# Edits to a minibinder against alcohol dehydrogenase

The target is alcohol dehydrogenase.

Target sequence: MNSCDLAWQFEEAGSPLLLSSIAPPLNINENEIVVLNKAMGINPVDWKFIKANPLAWPPGFTPGVDGAGIVIETGASVPKEFIGSSVCYHQSLLLPGSFATYTVLKFQRVMRLPQSFSLSKAASLPCPMLTAIQAFNKLPSMQNKKVLVSGFGAVTKILIQLLHKNGVKIDLLSPSANKTEALSLGVNKVLREQSRCQQQYHAVFDAKGQQSATKLASYLKANGHLVCIQDRIEEPLFPAFTNSISYHEVALGSLHSYGDEQDWTELIKEGEALISLLDNQTLITDTPKVFPFEKLNEALTFSEQSNAKTVVSQSAL

Starting binder sequence: VTEEEIRDLSSEERDAVERLAEDSGGGNSEEARQRRYEKFLAQRVRMRKAERDPENLKRIQKLL

Predicted structure:
Amino acid sequence: MNSCDLAWQFEEAGSPLLLSSIAPPLNINENEIVVLNKAMGINPVDWKFIKANPLAWPPGFTPGVDGAGIVIETGASVPKEFIGSSVCYHQSLLLPGSFATYTVLKFQRVMRLPQSFSLSKAASLPCPMLTAIQAFNKLPSMQNKKVLVSGFGAVTKILIQLLHKNGVKIDLLSPSANKTEALSLGVNKVLREQSRCQQQYHAVFDAKGQQSATKLASYLKANGHLVCIQDRIEEPLFPAFTNSISYHEVALGSLHSYGDEQDWTELIKEGEALISLLDNQTLITDTPKVFPFEKLNEALTFSEQSNAKTVVSQSAL
Amino acid sequence: VTEEEIRDLSSEERDAVERLAEDSGGGNSEEARQRRYEKFLAQRVRMRKAERDPENLKRIQKLL
């Protein structure tokens, strides 16, 4: 038994995870792969769900949505190019997650990485990057449109660059964003408070939640678009046949329960294309703060307290 | 656990239950494997019910 085969296990809501020895997975299905995890990303959903356990995870469940590593085993129907490749992925909150030596997934759920792409960087990407892609895809053909982005974090920094690359004029609403950084990513104007907004946007992308999105909807032009990256709008905000806006929600996790394989194939291809742009530095992301895998509970706390992109690594530190 | 509850699981969820029942290092008798299978299946059904419970959904959505 290899004493280096480990998993972080949930015990009860609000308690630290417990590190346990595990056996390697056996008997994978024909379309499944085993990823030997080298790095794991931390997202707010991870420490929120560990704290509250809204999904009724049993004791022994392994959390973690984002991982990156090497494919070490494939089922009989998996294309042979997968074995030995470097990948990153977003796992369902309902399935054994990334905070372990091994994760089992369908091969259609992973993004293959360019040679020598950093696995720690790759582990920081699936959740925020795929969410940014989904948000961007709500409104294709945006060239020359003016938009408002509210919030300046992992998702919106990627979204801003996608919008800018496609000819979109961007105002950023953020009390605290570094102006030089925001402009370098493609923001045209930084607004520190809502009272500086003008009613002229084709779209609002809101990363702050329903209350924020509701207030910002008044700045949309007729037939404008409200895209909620966080929460959603529960009921129309304006009388029928007045402002005539469209409401969008973005939920990466919904594909795990309600998407089909074509939906996944398309999103994964877009994710791989974006990774290629990161690899050649056409797009940029923050360097994550890296903790050793054995310090996962400290990394979860750091992520909560700092809101900085955080990764744990199996690589020797 | 009912047939309807099992039918509501995704193929990935059912495969995970089967794998966990086979891979756990308890006794290898058919009785031991069947007990693990039933345990993991019940746990999976409970998680799916929590995900879909109307009172719980708003709480889950705010945490996402």

All structures and binding changes come from computational prediction, not measurement.

## Step 1: E13K/A50V

With E13K/A50V, predicted binding deteriorates sharply versus the starting baseline. Binder Glu13 originally grazes target Leu94 and Leu95, and binder Ala50 rests against target Leu55. The variant yields no reliable bound structure, so the charge reversal and the added bulk cannot be assessed separately.

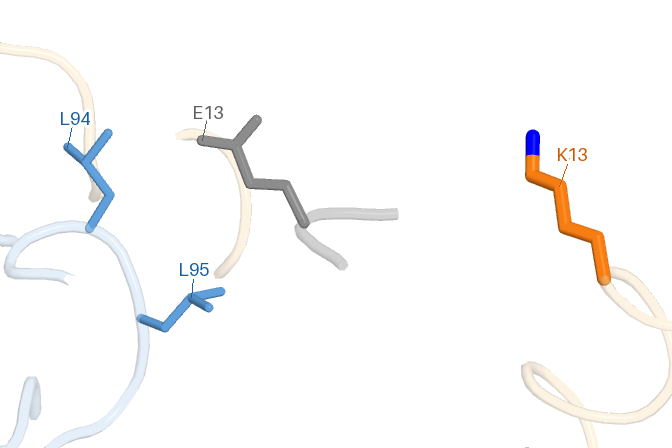
E13K near target Leu94 and Leu95, overlaid on the earlier pose, with the old side chain gray, the new one orange and target residues blue. Only one of the repeated predictions is pictured each time, with dashes for its possible hydrogen bonds; the text goes by what most predictions agree on, which may be fewer bonds.

## Step 2: E12P/R44E/N56K

The E12P/R44E/N56K variant is predicted to bind far worse, and its placement on the target is uncertain. Proline cannot keep the salt bridge from binder Glu12 to target Arg109 and may distort helix 2. The other edits reverse a charge near target Leu94 and replace an asparagine that hydrogen-bonds to the backbone of target Pro54. Any could contribute.

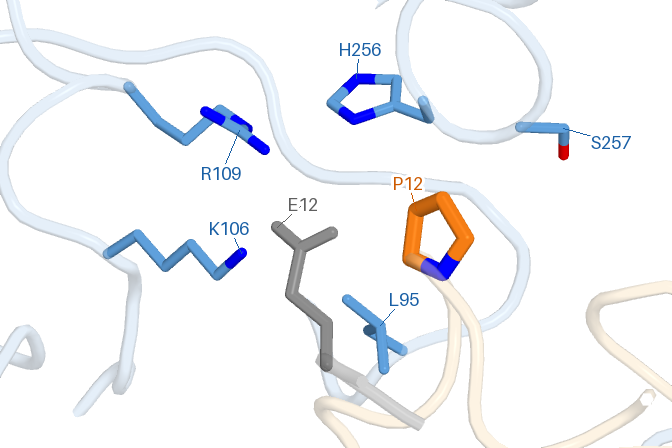
E12P overlaid on the earlier pose, with target Leu95, Lys106, Arg109, His256 and Ser257.

## Step 3: E13H/R59W

E13H/R59W is unfavorable for predicted binding. Binder His13 packs more fully against target Leu94 and Leu95 than glutamate does. In helix 4, Trp59 lies against target Ala52 and Pro54 but lacks the arginine's hydrogen bond to the Ala52 backbone. The extra packing may not repay that loss, although neither edit is isolated.

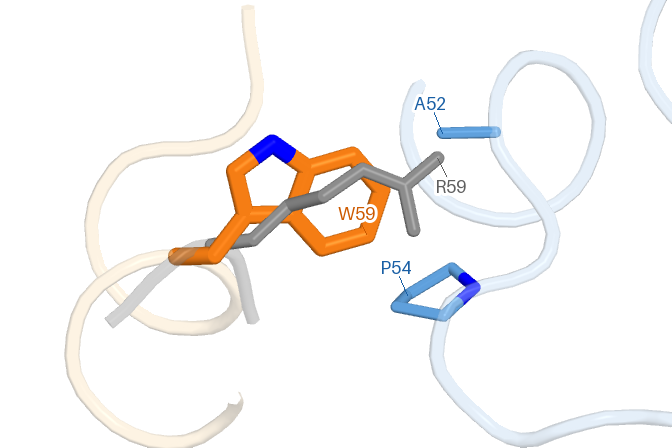
R59W beside target Ala52 and Pro54.

## Step 4: R19K/R44K/L64F

With R19K/R44K/L64F, computed binding falls far below the baseline. Binder Arg19 packs against target Ile28 and Val104 and pairs with Glu32; lysine instead hydrogen-bonds to target Asn29 and the Asn27 backbone. Binder Lys44 bonds to the target Leu94 backbone, and Phe64 reaches target Val45 as well as Phe49.

Meanwhile, binder Ser11 and Glu12 lose their contacts with target Lys106 and Arg109. This loosening of helix 2 plausibly outweighs the gains, which include hydrogen bonds from binder Gln61 to target Asp231 and Glu234.

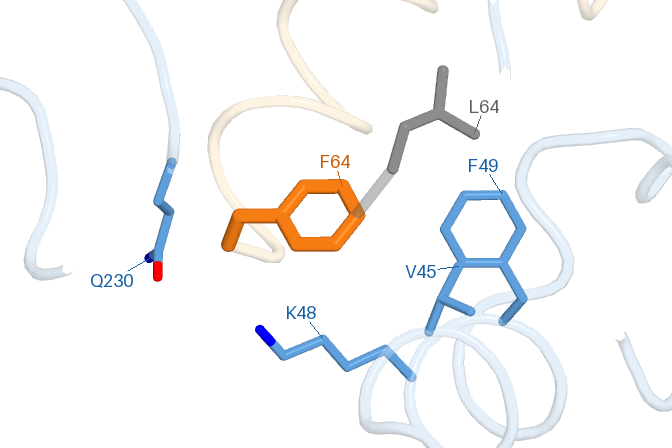
L64F with target Val45, Lys48, Phe49 and Gln230, the old binder overlaid on the new pose.

## Step 5: E22L

The E22L variant is expected to bind better and becomes the baseline. Binder Glu22 only brushes target Asn27, whereas leucine packs against it. Binder Arg19 and Asp23 also gain packing there, and Asp23 adds a hydrogen bond to the Asn27 backbone. A nonpolar, helix-friendly side chain appears to seat helix 2 more closely on this target loop.

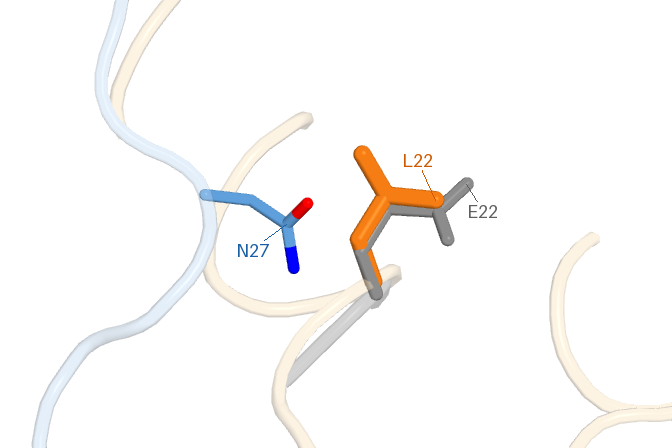
E22L beside target Asn27.

## Step 6: D15T/N56P

D15T/N56P is strongly unfavorable for modelled binding. Threonine removes the like-charge pairing of binder Asp15 with target Glu32 and hydrogen-bonds to Glu32 rather than Asn29. Binder Pro56 touches target Pro54 but cannot donate the asparagine's hydrogen bond to its backbone.

Helix 4 gains some packing, yet binder Arg59 loses its bond to target Ala52, and binder Asp23 loses its hold on target Asn27. Both new residues are poor helix formers, which may explain these wider changes.

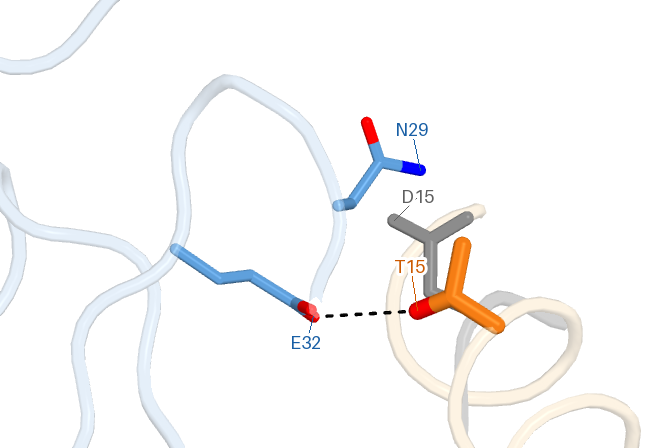
D15T beside target Asn29 and Glu32.

## Step 7: D15E/Q43V/R44K

With D15E/Q43V/R44K, predicted binding declines from the baseline. Binder Glu15 remains close to the like charge of target Glu32 and no longer hydrogen-bonds to target Asn29. Binder Val43 and Lys44 preserve their predecessors' contacts with target Pro58 and the Leu94 backbone, respectively. Binder Met47 loses its packing on target Trp57, so the variant gives up contacts with no evident compensation.

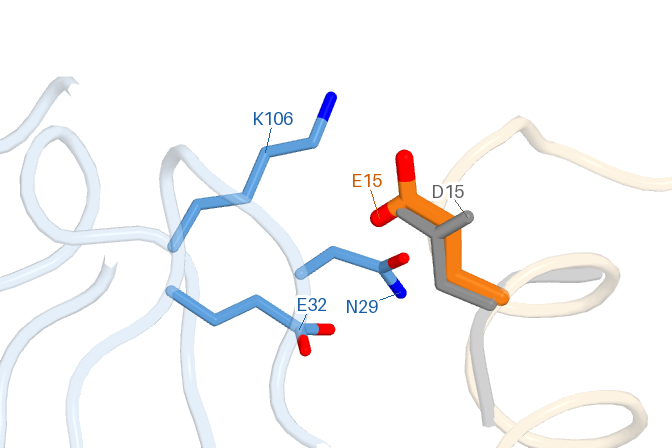
D15E with target Asn29, Glu32 and Lys106.

## Step 8: M47F

The M47F variant is predicted to bind much worse, and no dependable complex emerges. Binder Met47, in helix 3, nestles among target Trp57, Pro58, Phe61 and Leu94. Phenylalanine is also hydrophobic, but its rigid ring probably cannot fit a space that flexible methionine adapts to.

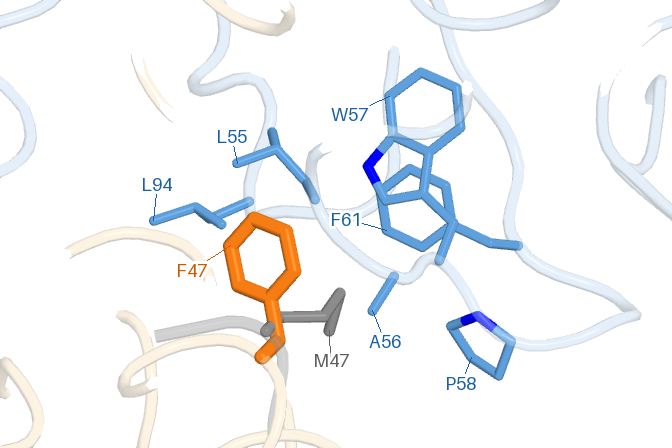
M47F overlaid on the earlier pose, with target Leu55, Ala56, Trp57, Pro58, Phe61 and Leu94.

## Step 9: S10T/E51A

S10T/E51A is favorable for computed binding, and both edits enter the baseline. Binder Thr10 lightly touches target His256 and Ser257, where serine has no stable contact. Binder Glu51 lies against target Leu55 and Leu94, while alanine retains only Leu94. The contacts offer little explanation, but removing a carboxylate from between leucines may lower the cost of shedding water.

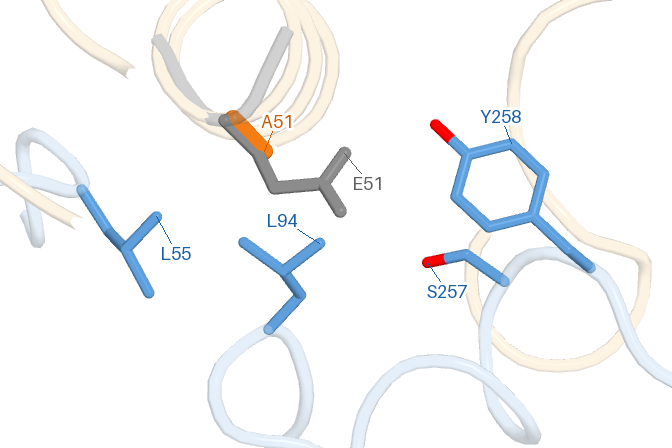
E51A with target Leu55, Leu94, Ser257 and Tyr258.

## Step 10: E13I

With E13I, predicted binding drops steeply versus the baseline. Binder residue 13 shifts its packing from target Leu95 to Leu94. Elsewhere, binder Glu12 loses target Leu95, binder Asp23 loses packing on target Asn27, and binder Arg48 loses its hydrogen bond to target Ser257. Nearby leucines evidently do not guarantee that a hydrophobic residue helps. Every replacement tried here also removes a negative charge, which may matter.

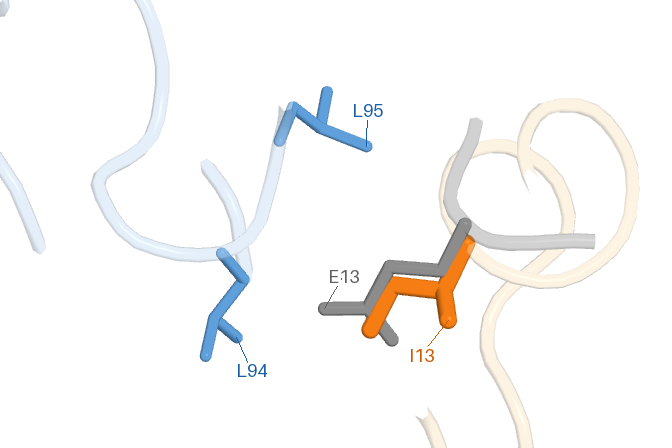
E13I beside target Leu94 and Leu95.

## Step 11: D15N

The D15N variant is expected to bind about as well as the baseline and is not retained. Asparagine keeps the hydrogen bond to target Asn29, packs against it, and replaces the like-charge pairing with target Glu32 by a hydrogen bond. Binder Asp23 loses packing on target Pro25, possibly offsetting the local gain.

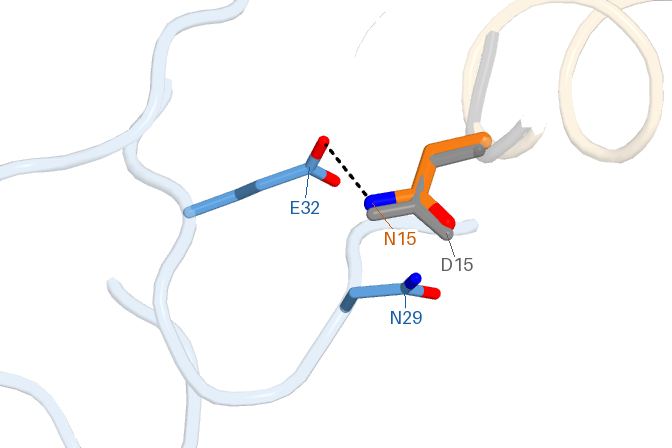
D15N beside target Asn29 and Glu32.

## Step 12: S11E

S11E is neutral for predicted binding, and the baseline is unchanged. The hydrogen bond from binder Ser11 to target Lys106 becomes a salt bridge. Water competes for such charged groups, which may explain why the exchange brings no clear benefit.

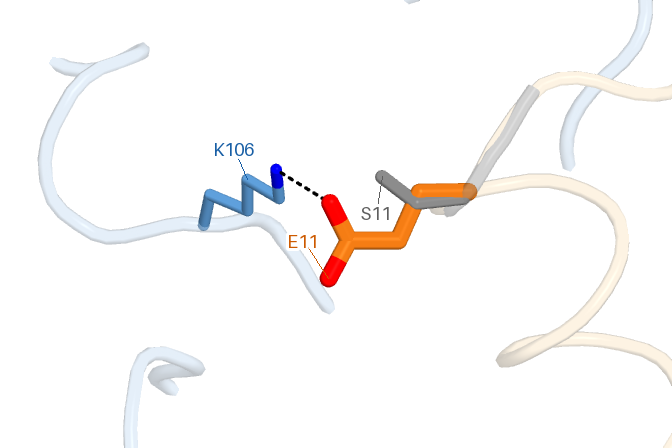
S11E beside target Lys106.

## Step 13: S11E/E12D/R44Q

With S11E/E12D/R44Q, modelled binding improves, and all three edits join the baseline. Binder Glu11 again pairs with target Lys106. The shorter binder Asp12 gives up packing on target Leu95 but keeps salt bridges to Lys106 and Arg109, and it avoids the like charge of target Glu261. Binder Gln44 hydrogen-bonds to the backbone of target Leu94, which Arg44 only grazes in the preceding baseline.

Because S11E alone is neutral, the gain probably requires E12D, R44Q or both.

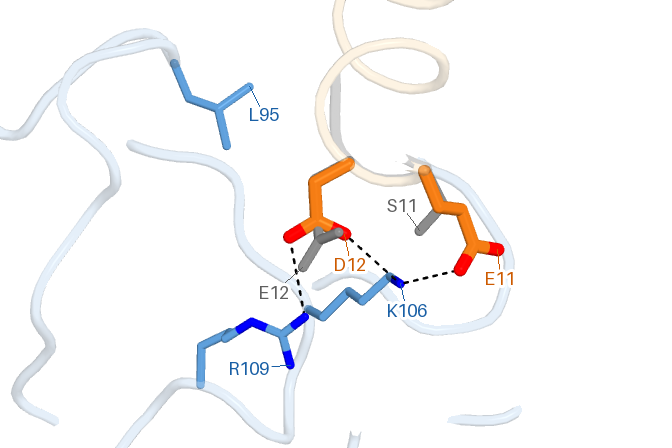
E12D and S11E with target Leu95, Lys106 and Arg109.

## Step 14: Q61R

The Q61R variant is predicted to bind about the same and is not carried forward. Binder Gln61 has only glancing contact with the target, whereas arginine forms salt bridges with target Asp231 and Glu234. However, it also approaches the positive target Arg232. Binder Ile60 loses packing on target Leu55, and binder Leu64 loses its backbone hydrogen bond to target Gln230. These effects may cancel.

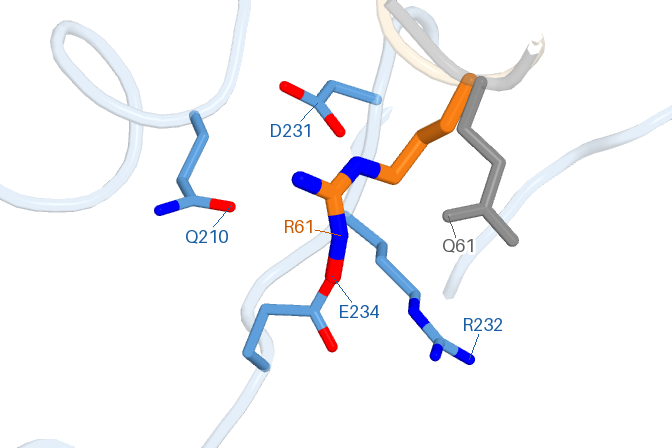
Q61R with target Gln210, Asp231, Arg232 and Glu234.

## Final design

The best design carries S10T/S11E/E12D/E22L/R44Q/E51A. It has a confidently modelled interface and is predicted to bind far better than the starting binder.

Final binder sequence: VTEEEIRDLTEDERDAVERLALDSGGGNSEEARQRRYEKFLAQQVRMRKAARDPENLKRIQKLL

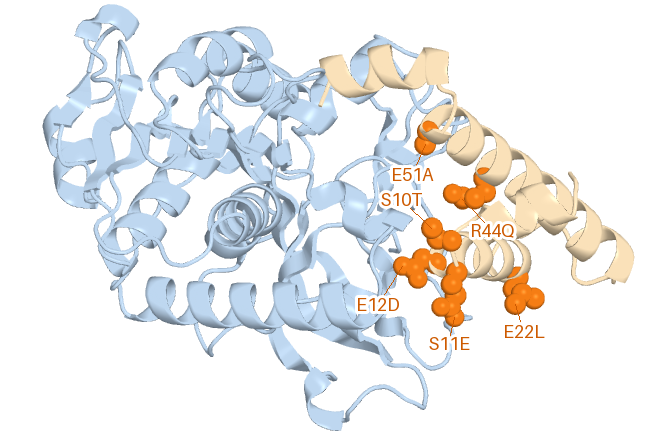
The final complex, with the target pale blue, the binder pale orange and side chains that differ from the start as orange spheres.

## What the target wants from a binder

On binder helix 2, the predictions favor acidic residues facing target Lys106 and Arg109, especially at position 12, with serine or glutamate acceptable at 11. Binder Arg19, Leu22 and Asp23 hold the target loop around Asn27, and leucine outperforms glutamate at 22. Position 15 accepts aspartate or asparagine, both of which hydrogen-bond to target Asn29.

On helix 3, they favor flexible, hydrophobic Met47 against target Trp57, Pro58 and Phe61, with binder Arg48 bonding to target Ser257. Uncharged Gln44 and small Ala51 appear suitable near target Leu94, although neither is tested alone.

At the binder's C-terminal end, Asn56 and Arg59 donate hydrogen bonds to the target backbone, while nonpolar Ile60, Leu63 and Leu64 together cover target Phe49, Pro54 and Leu55.

The predictions argue against phenylalanine at binder position 47 and isoleucine at 13 and, less directly, against other replacements of Glu13, helix prolines and loss of the backbone bonds. An added salt bridge or a larger hydrophobic group is not sufficient in itself, particularly when contacts elsewhere are lost.